Q: How does a nanobody grip a surface where helices meet an open strand, and greasy side chains lie among charges and backbone groups that water already satisfies? The target is a PARP catalytic domain-containing protein from Otophysi, possibly a single domain of it.

Target sequence: FIMWAEDDLGPPGVPSLESRSEPAEGKVYRMYHGTSRSAAESIMAHGFSQSADGMLGRGVYLSRDLNKASRYPLNLPENQRVVLRVKVNVGRVKKIDRQGHPLQRSWHDHGYDTAWCPPECGMVPSGLEEDCVWDPNRIQVIDVKPKIQDPYVKI

Starting nanobody: QVQLQESGGGLVQAGGSLRLSCAASGSISSSDSMGWYRQAPGKEREFVAGIVGDDLTVYADSVKGRFTISRDNAKNTVYLQMNSLKPEDTAVYYCAVRRSLGQFGPFKNPSSMDYWGQGTQVTVSS

Backbone model:
Amino acid sequence: FIMWAEDDLGPPGVPSLESRSEPAEGKVYRMYHGTSRSAAESIMAHGFSQSADGMLGRGVYLSRDLNKASRYPLNLPENQRVVLRVKVNVGRVKKIDRQGHPLQRSWHDHGYDTAWCPPECGMVPSGLEEDCVWDPNRIQVIDVKPKIQDPYVKI
Amino acid sequence: QVQLQESGGGLVQAGGSLRLSCAASGSISSSDSMGWYRQAPGKEREFVAGIVGDDLTVYADSVKGRFTISRDNAKNTVYLQMNSLKPEDTAVYYCAVRRSLGQFGPFKNPSSMDYWGQGTQVTVSS
């Protein structure tokens, strides 16, 4: 498990969303992105880039779960990992709750701005929720949360 | 409401150093981002350096390795240490703050910043 050096206190006016809750259309929510320090620097300067090949297709992959985000990237030393806390304007949201869902990789072509994979639906090996946002301009970094290495994972 | 006041600008010979300071009045959270921008005559304002939290720093390629941004949250102050100055660094330098709940966008886009200082002139002579 991993414990954070500071509690996640969520800034005023940017609500957090528990992993099982569907985001409301057009709202702004707090989410997390685990990445390298060098990638975080590029994101701050230039903005996010879409992943081409994730489970939900093209987009920027985010998590509402701080502990999930803190595990990535798995292949880096802990002192090179950072978690970016972001706000995201979710736009129109599509729930993708099973493998083989008809819109699993085409939700954006059908007018959605964000795809959401609920926890425990058999799509993500960890069982944790996942959000995929098409337009990087919907995402703004609020701050960075360094972590203290710990075998325990808490929220 | 935030008001920003830059200081430390001036005339310096190429190869020299300057340290800019920006004092903020009003409430600034450790979650807010702070940055430095510059504008040379006839050019658009461009990103120089930014800082998120205490230790995530970001630099434009043209200044990386020569300039250092830092902040002192107790004094509500952000600094820009500028070393190995070149004539191309001549510009008005602006301090800026972005609220965690403010504008969207990357540092390279000046419209992502919520508050601006009045600017301080840096002139680098050859």

A: It has to replace that water with matching shapes and hydrogen bonds. All structures and outcomes here are computed, with no experimental confirmation. Numbering runs sequentially along each chain rather than following an antibody scheme.

Q: In the binder's CDR2, V52 rests against target M44 and D143. In CDR3, L101 meets target G13, V14 and K87, while F107 lies on target M44. V52A+L101F+F107L would impair recognition. True?

A: Not true; predicted recognition stays steady, and the starting design is kept. A52 retains only M44, and F101 loses a backbone hydrogen bond to K87, but L107 adds one to target A45. Gains and losses may cancel.

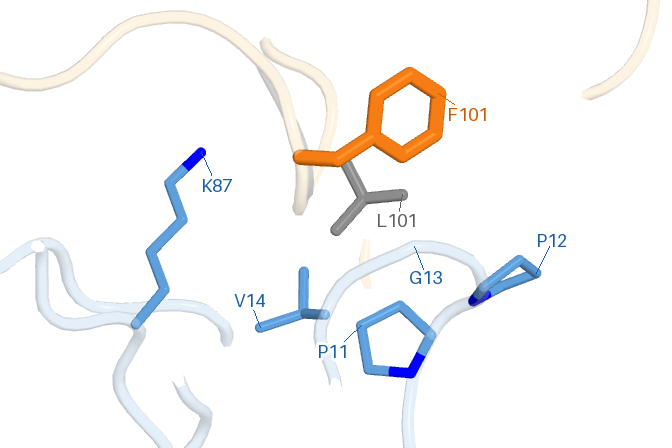
L101F is shown near target P12, V14 and K87, with the old side chain gray, the new one orange and target residues blue. Dashes in these pictures mark polar contacts in a single prediction; some don't hold up in repeat predictions, and the text doesn't count them.

Q: Binder T57 grazes target E41, and the backbones of S100 and F107 bond to target K87 and M44, respectively. Tell me whether T57Y+S100D+F107V affects binding.

A: It seems to: predicted binding weakens greatly. No reliable pose emerges, and the loss cannot be assigned to any one mutation.

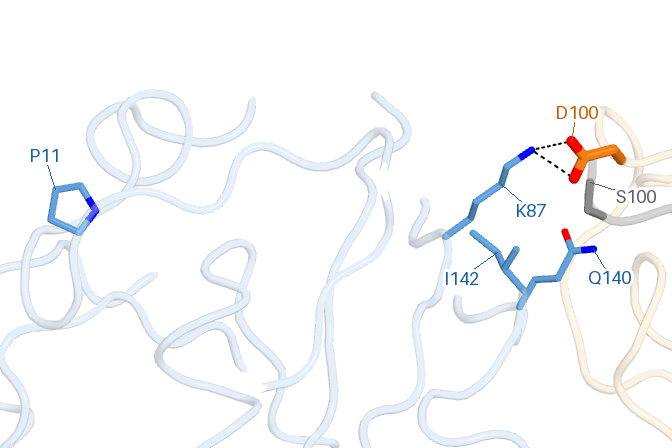
S100D is shown with target P11, K87, Q140 and I142.

Q: P106 in CDR3 sits against target H46 and G47. Rate P106R as positive, negative or null for affinity.

A: Negative, most likely, according to the prediction. The variant has no dependable pose. Proline restricts the backbone, so a flexible arginine may loosen the loop.

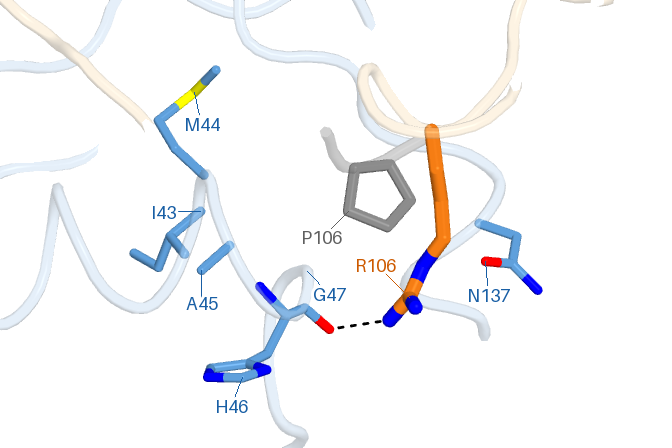
P106R appears beside target H46, G47 and N137.

Q: F104 in CDR3 nestles among target K87, R138, I139 and Q140. Should F104W bind worse than the starting design?

A: No, it is predicted to bind better, and it becomes the best design so far. W104 meets the same four residues, and its larger ring probably covers them more fully. Binder V52 also reaches target V144, although some contacts go, including binder G102's hydrogen bond to K87.

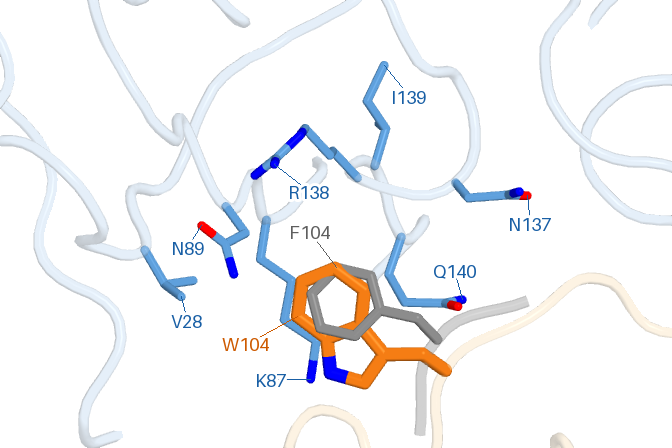
F104W is shown among target V28, K87, R138, I139 and Q140.

Q: In that design, binder S100 only brushes target P11, K87 and I142. S100F would impair recognition. True?

A: True, modelled recognition is badly impaired. F100 settles against I142, while binder K108 loses its packing against target A45. These small shifts hardly explain so large a drop.

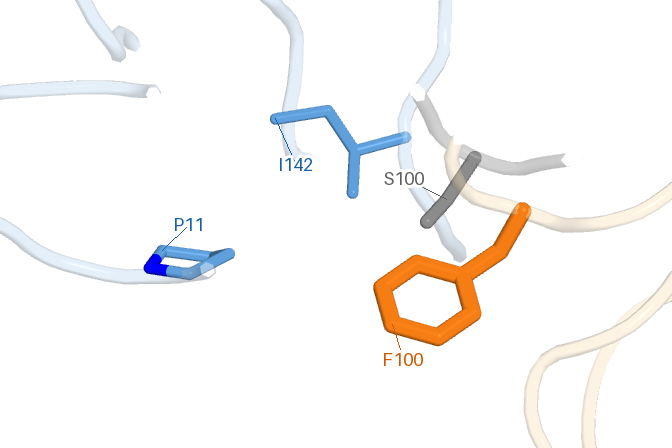
S100F appears with target P11 and I142.

Q: Binder F107 lies on target M44, and their backbones share a hydrogen bond. Does F107V alone affect binding?

A: It seems to: computed binding weakens sharply, leaving no trustworthy pose. Leucine is tolerated here in the first combination, so valine may be too short, or its branching near the backbone may distort the loop.

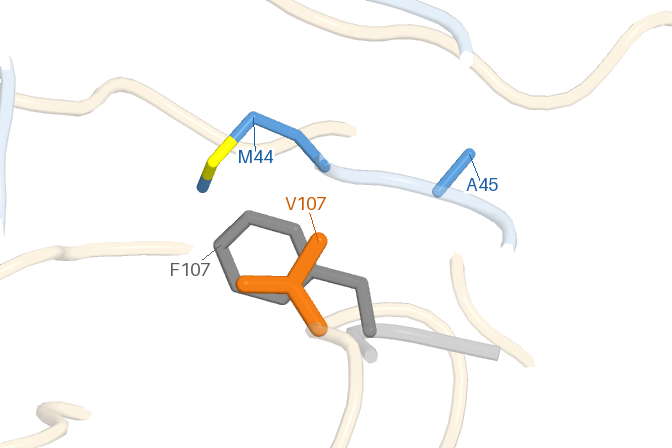
F107V is shown beside target M44 and A45.

Q: V58 in CDR2 leans on E41 and M44 of a target helix. Is V58A positive, negative or null for affinity?

A: Most likely positive, by prediction, and V58A is carried forward with F104W. A58 touches both residues plus target A45, and binder L56 gains contact with M44. A smaller side chain may let CDR2 sit closer to the helix.

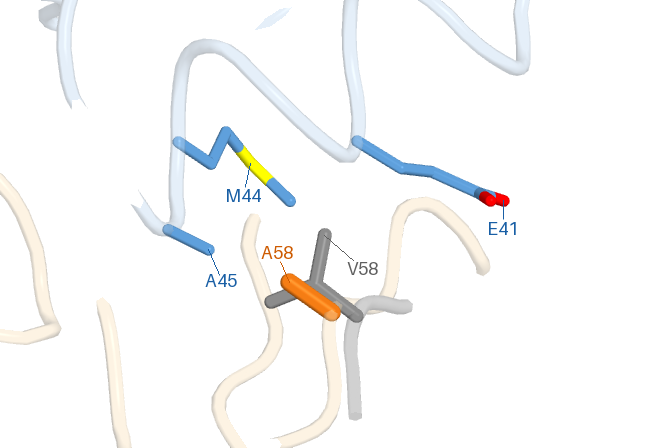
V58A appears with target E41, M44 and A45.

Q: Binder Q103 just skims target Q140. Should Q103G bind worse than the best design so far?

A: No, it is expected to bind about the same, and is not adopted. G103 makes only glancing contact with target K87 and Q140, suggesting that the glutamine contributes little.

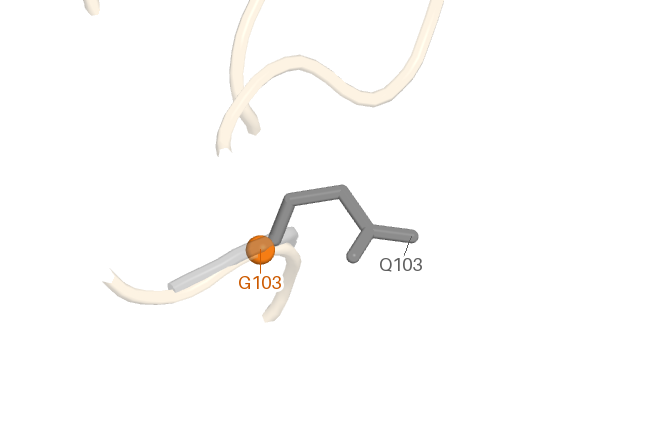
Q103G is shown with no target residue close enough to draw.

Q: In CDR1, S31 and S33 lightly touch target I142, and S31 also grazes target D143. Binder F107 still holds target M44. S31E+S33N+F107P would impair recognition. True?

A: True, predicted recognition suffers severely, and the pose is uncertain. Proline cannot donate a backbone hydrogen bond and could disrupt the pairing with M44, but the CDR1 mutations may also contribute.

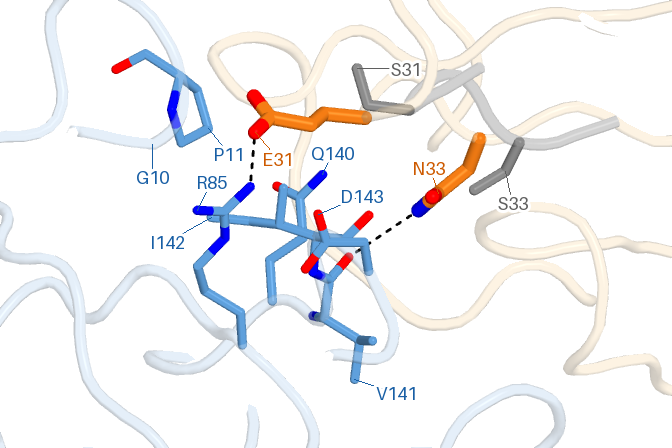
S31E and S33N are shown near target R85, I142 and D143.

Q: In CDR2, D54 has no stable partner, while D55 forms a salt bridge and a backbone hydrogen bond with target R37. Binder S100 skims target K87 and I142. Tell me whether D54G+D55G+S100F affects binding.

A: It seems to: predicted binding improves, and all three join the best design so far. The bonds to R37 go, but binder G53 pairs with the backbone of target V144, and binder S31 bonds to target D143. F100 now lies against target V14 and I142, its backbone bonding to K87. Since S100F alone does badly in an earlier design, the flexible glycines, perhaps helped by A58, may allow a fit that accommodates the ring.

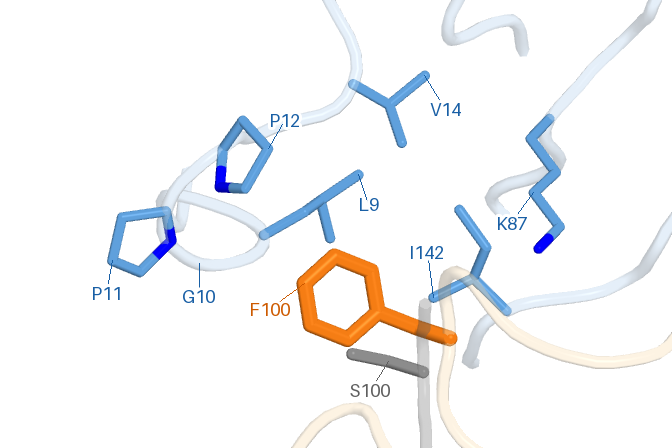
S100F appears among target P11, V14, K87 and I142.

Q: R98, early in CDR3, has only faint contact with target Q140 and V141. How would you rate R98V for affinity?

A: Strongly negative, the prediction suggests. V98 still grazes Q140, but binder S31, F100 and G105 lose their hydrogen bonds to target D143, K87 and Q140, respectively. The arginine may support the shape of the loops.

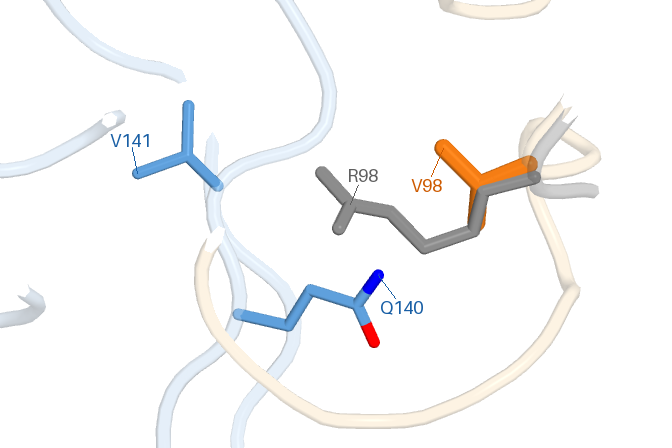
R98V is shown with target Q140 and V141.

Q: Should R98W, putting a larger residue at that same lightly touching position, bind worse than the best design so far?

A: Yes, far worse in the prediction, with no convincing pose. Bulk alone apparently cannot replace arginine, whose charge or flexible reach may matter.

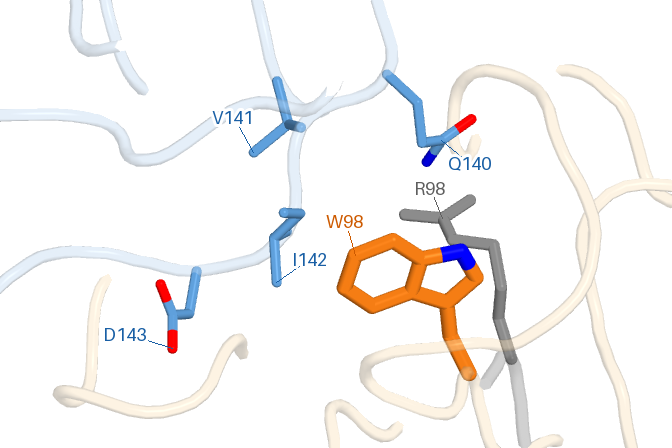
R98W appears near target Q140, V141, I142 and D143.

Q: Binder P106 now rests on target H46. P106L would impair recognition. True?

A: True, computed recognition falls steeply. L106 touches target H46 and G47, but binder F107 and S31 lose their hydrogen bonds, and binder L56 leaves target R37. As with arginine here, losing proline's rigidity is a plausible cause.

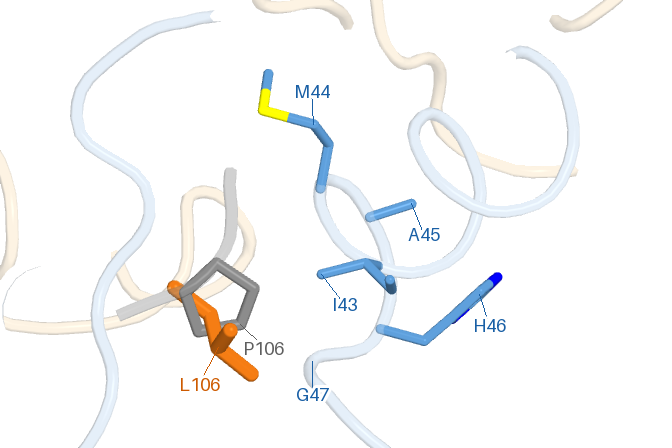
P106L is shown beside target M44, H46 and G47.

Q: Binder A58 touches target M44, F100 meets target V14, I142 and K87, and W104 spans target V28, K87, V88 and R138 through Q140. Does A58V+F100R+W104F affect binding?

A: It seems to: modelled binding weakens greatly. V58 adds target E41, but R100 moves to target L9, and F104 keeps only K87 and Q140. Reversing two favorable mutations and removing the ring at 100 could each contribute.

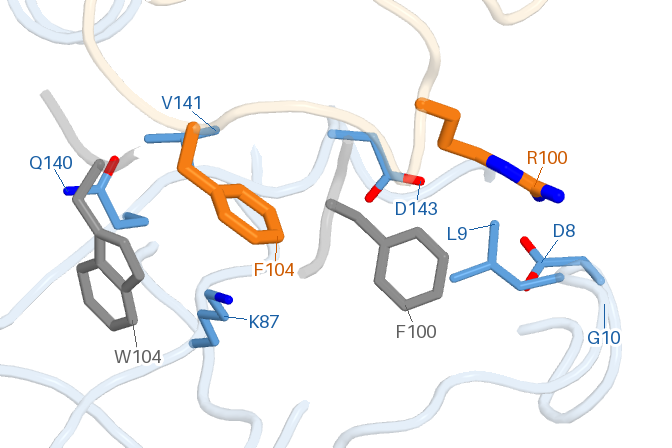
W104F and F100R appear with target L9, K87 and Q140.

Q: Rate A58S alone, which adds a hydroxyl where the binder meets target M44.

A: Null for predicted affinity, most likely, so alanine stays. S58 touches target E41 and M44 and hydrogen-bonds to the E41 backbone. That bond may only repay the cost of taking the hydroxyl out of water.

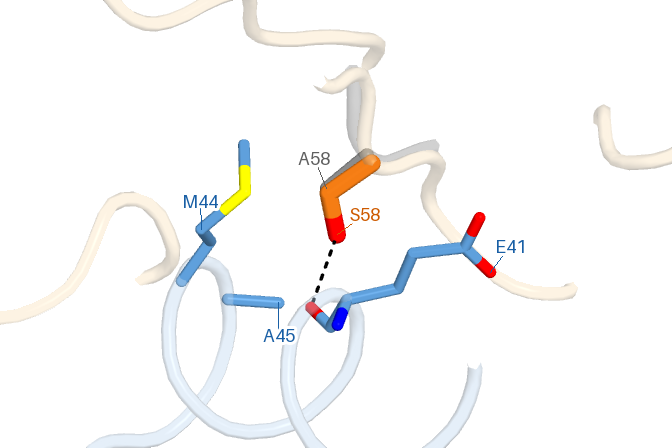
A58S is shown with target E41, M44 and A45.

Q: Binder W104 covers the patch around target K87 and I139. Should W104N bind worse than the best design so far?

A: Yes, it is expected to bind much worse, and no reliable pose is found. A small polar amide probably cannot replace the broad aromatic surface.

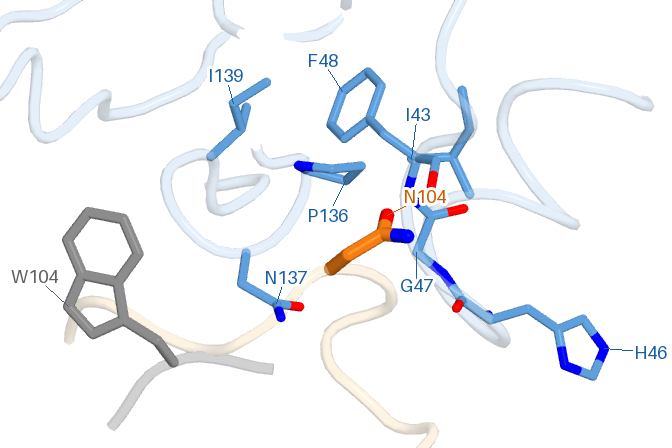
W104N, laid onto the earlier design's pose, is shown near target H46, N137 and I139.

Q: G102 in CDR3 only just reaches target K87. G102H would impair recognition. True?

A: True, and the predicted loss is large. H102 merely brushes target F1 and K87, and binder S31 loses its bond to target D143. The loop may need a bend that glycine makes easily.

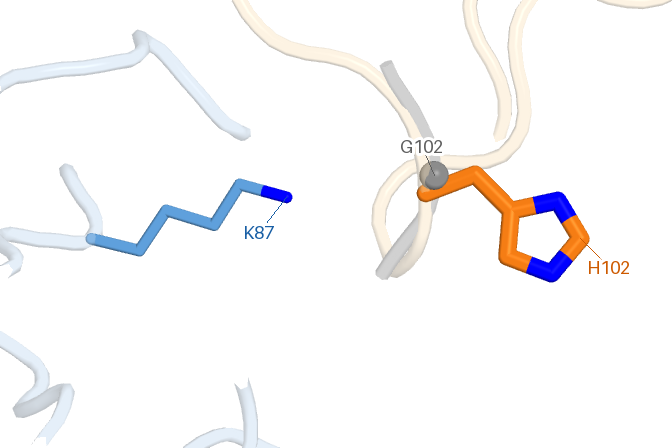
G102H appears beside target K87.

Q: Binder G54 skims target D143 and V144, and P106 touches target H46. Binder K108 lies against target A45 and H46, bonding to the A45 backbone. Tell me whether G54R+P106D+K108F affects binding.

A: It seems to: predicted binding is far weaker, with no dependable pose. This fits the other losses at P106, though no mutation is isolated here.

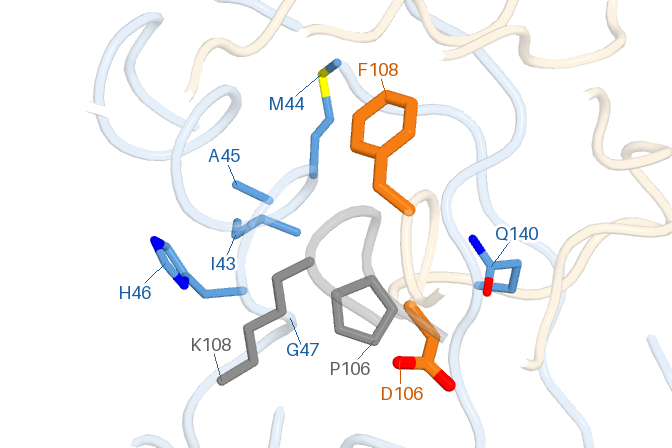
K108F and P106D, laid onto the earlier design's pose, are shown near target A45, H46 and G47.

Q: Which design is best overall?

A: The one carrying D54G+D55G+V58A+S100F+F104W. It is predicted to bind far better than the start, with a confidently modelled interface.

Final sequence: QVQLQESGGGLVQAGGSLRLSCAASGSISSSDSMGWYRQAPGKEREFVAGIVGGGLTAYADSVKGRFTISRDNAKNTVYLQMNSLKPEDTAVYYCAVRRFLGQWGPFKNPSSMDYWGQGTQVTVSS

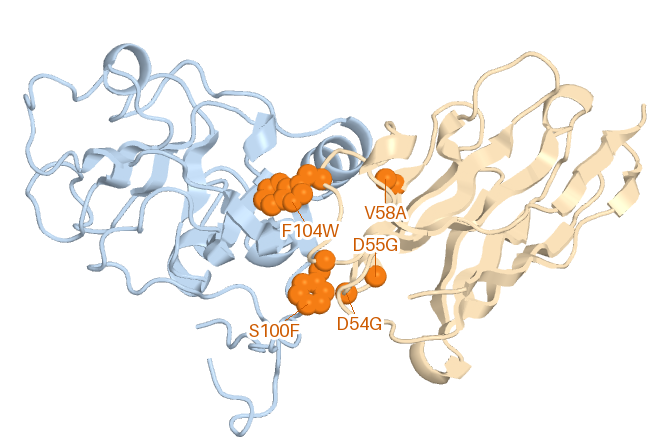
The whole final complex shows the target in pale blue and the binder in pale orange, with side chains that differ from the start as orange spheres.

Q: What does this target want from a binder?

A: The predictions favor a CDR3 that combines large nonpolar side chains with backbone hydrogen bonds. Tryptophan does best among the residues tried at 104, covering the patch around target K87 and I139. F107 lies on target M44, and the backbones of binder G105, F107 and K108 bond to target Q140, M44 and A45. Phenylalanine at 100 suits target V14 and I142, but appears in an improved design only alongside the altered CDR2.

In CDR2, they favor a small residue at 58, alanine or serine, with L56 against the target helix. Glycines at 54 and 55 accompany backbone pairing with target V144, in a combination that outweighs a lost salt bridge.

They disfavor valine at 107, asparagine at 104, and every tested replacement of binder R98, G102 or P106. Those last three make modest contact with the target, yet probably hold CDR3 in the shape its other contacts require.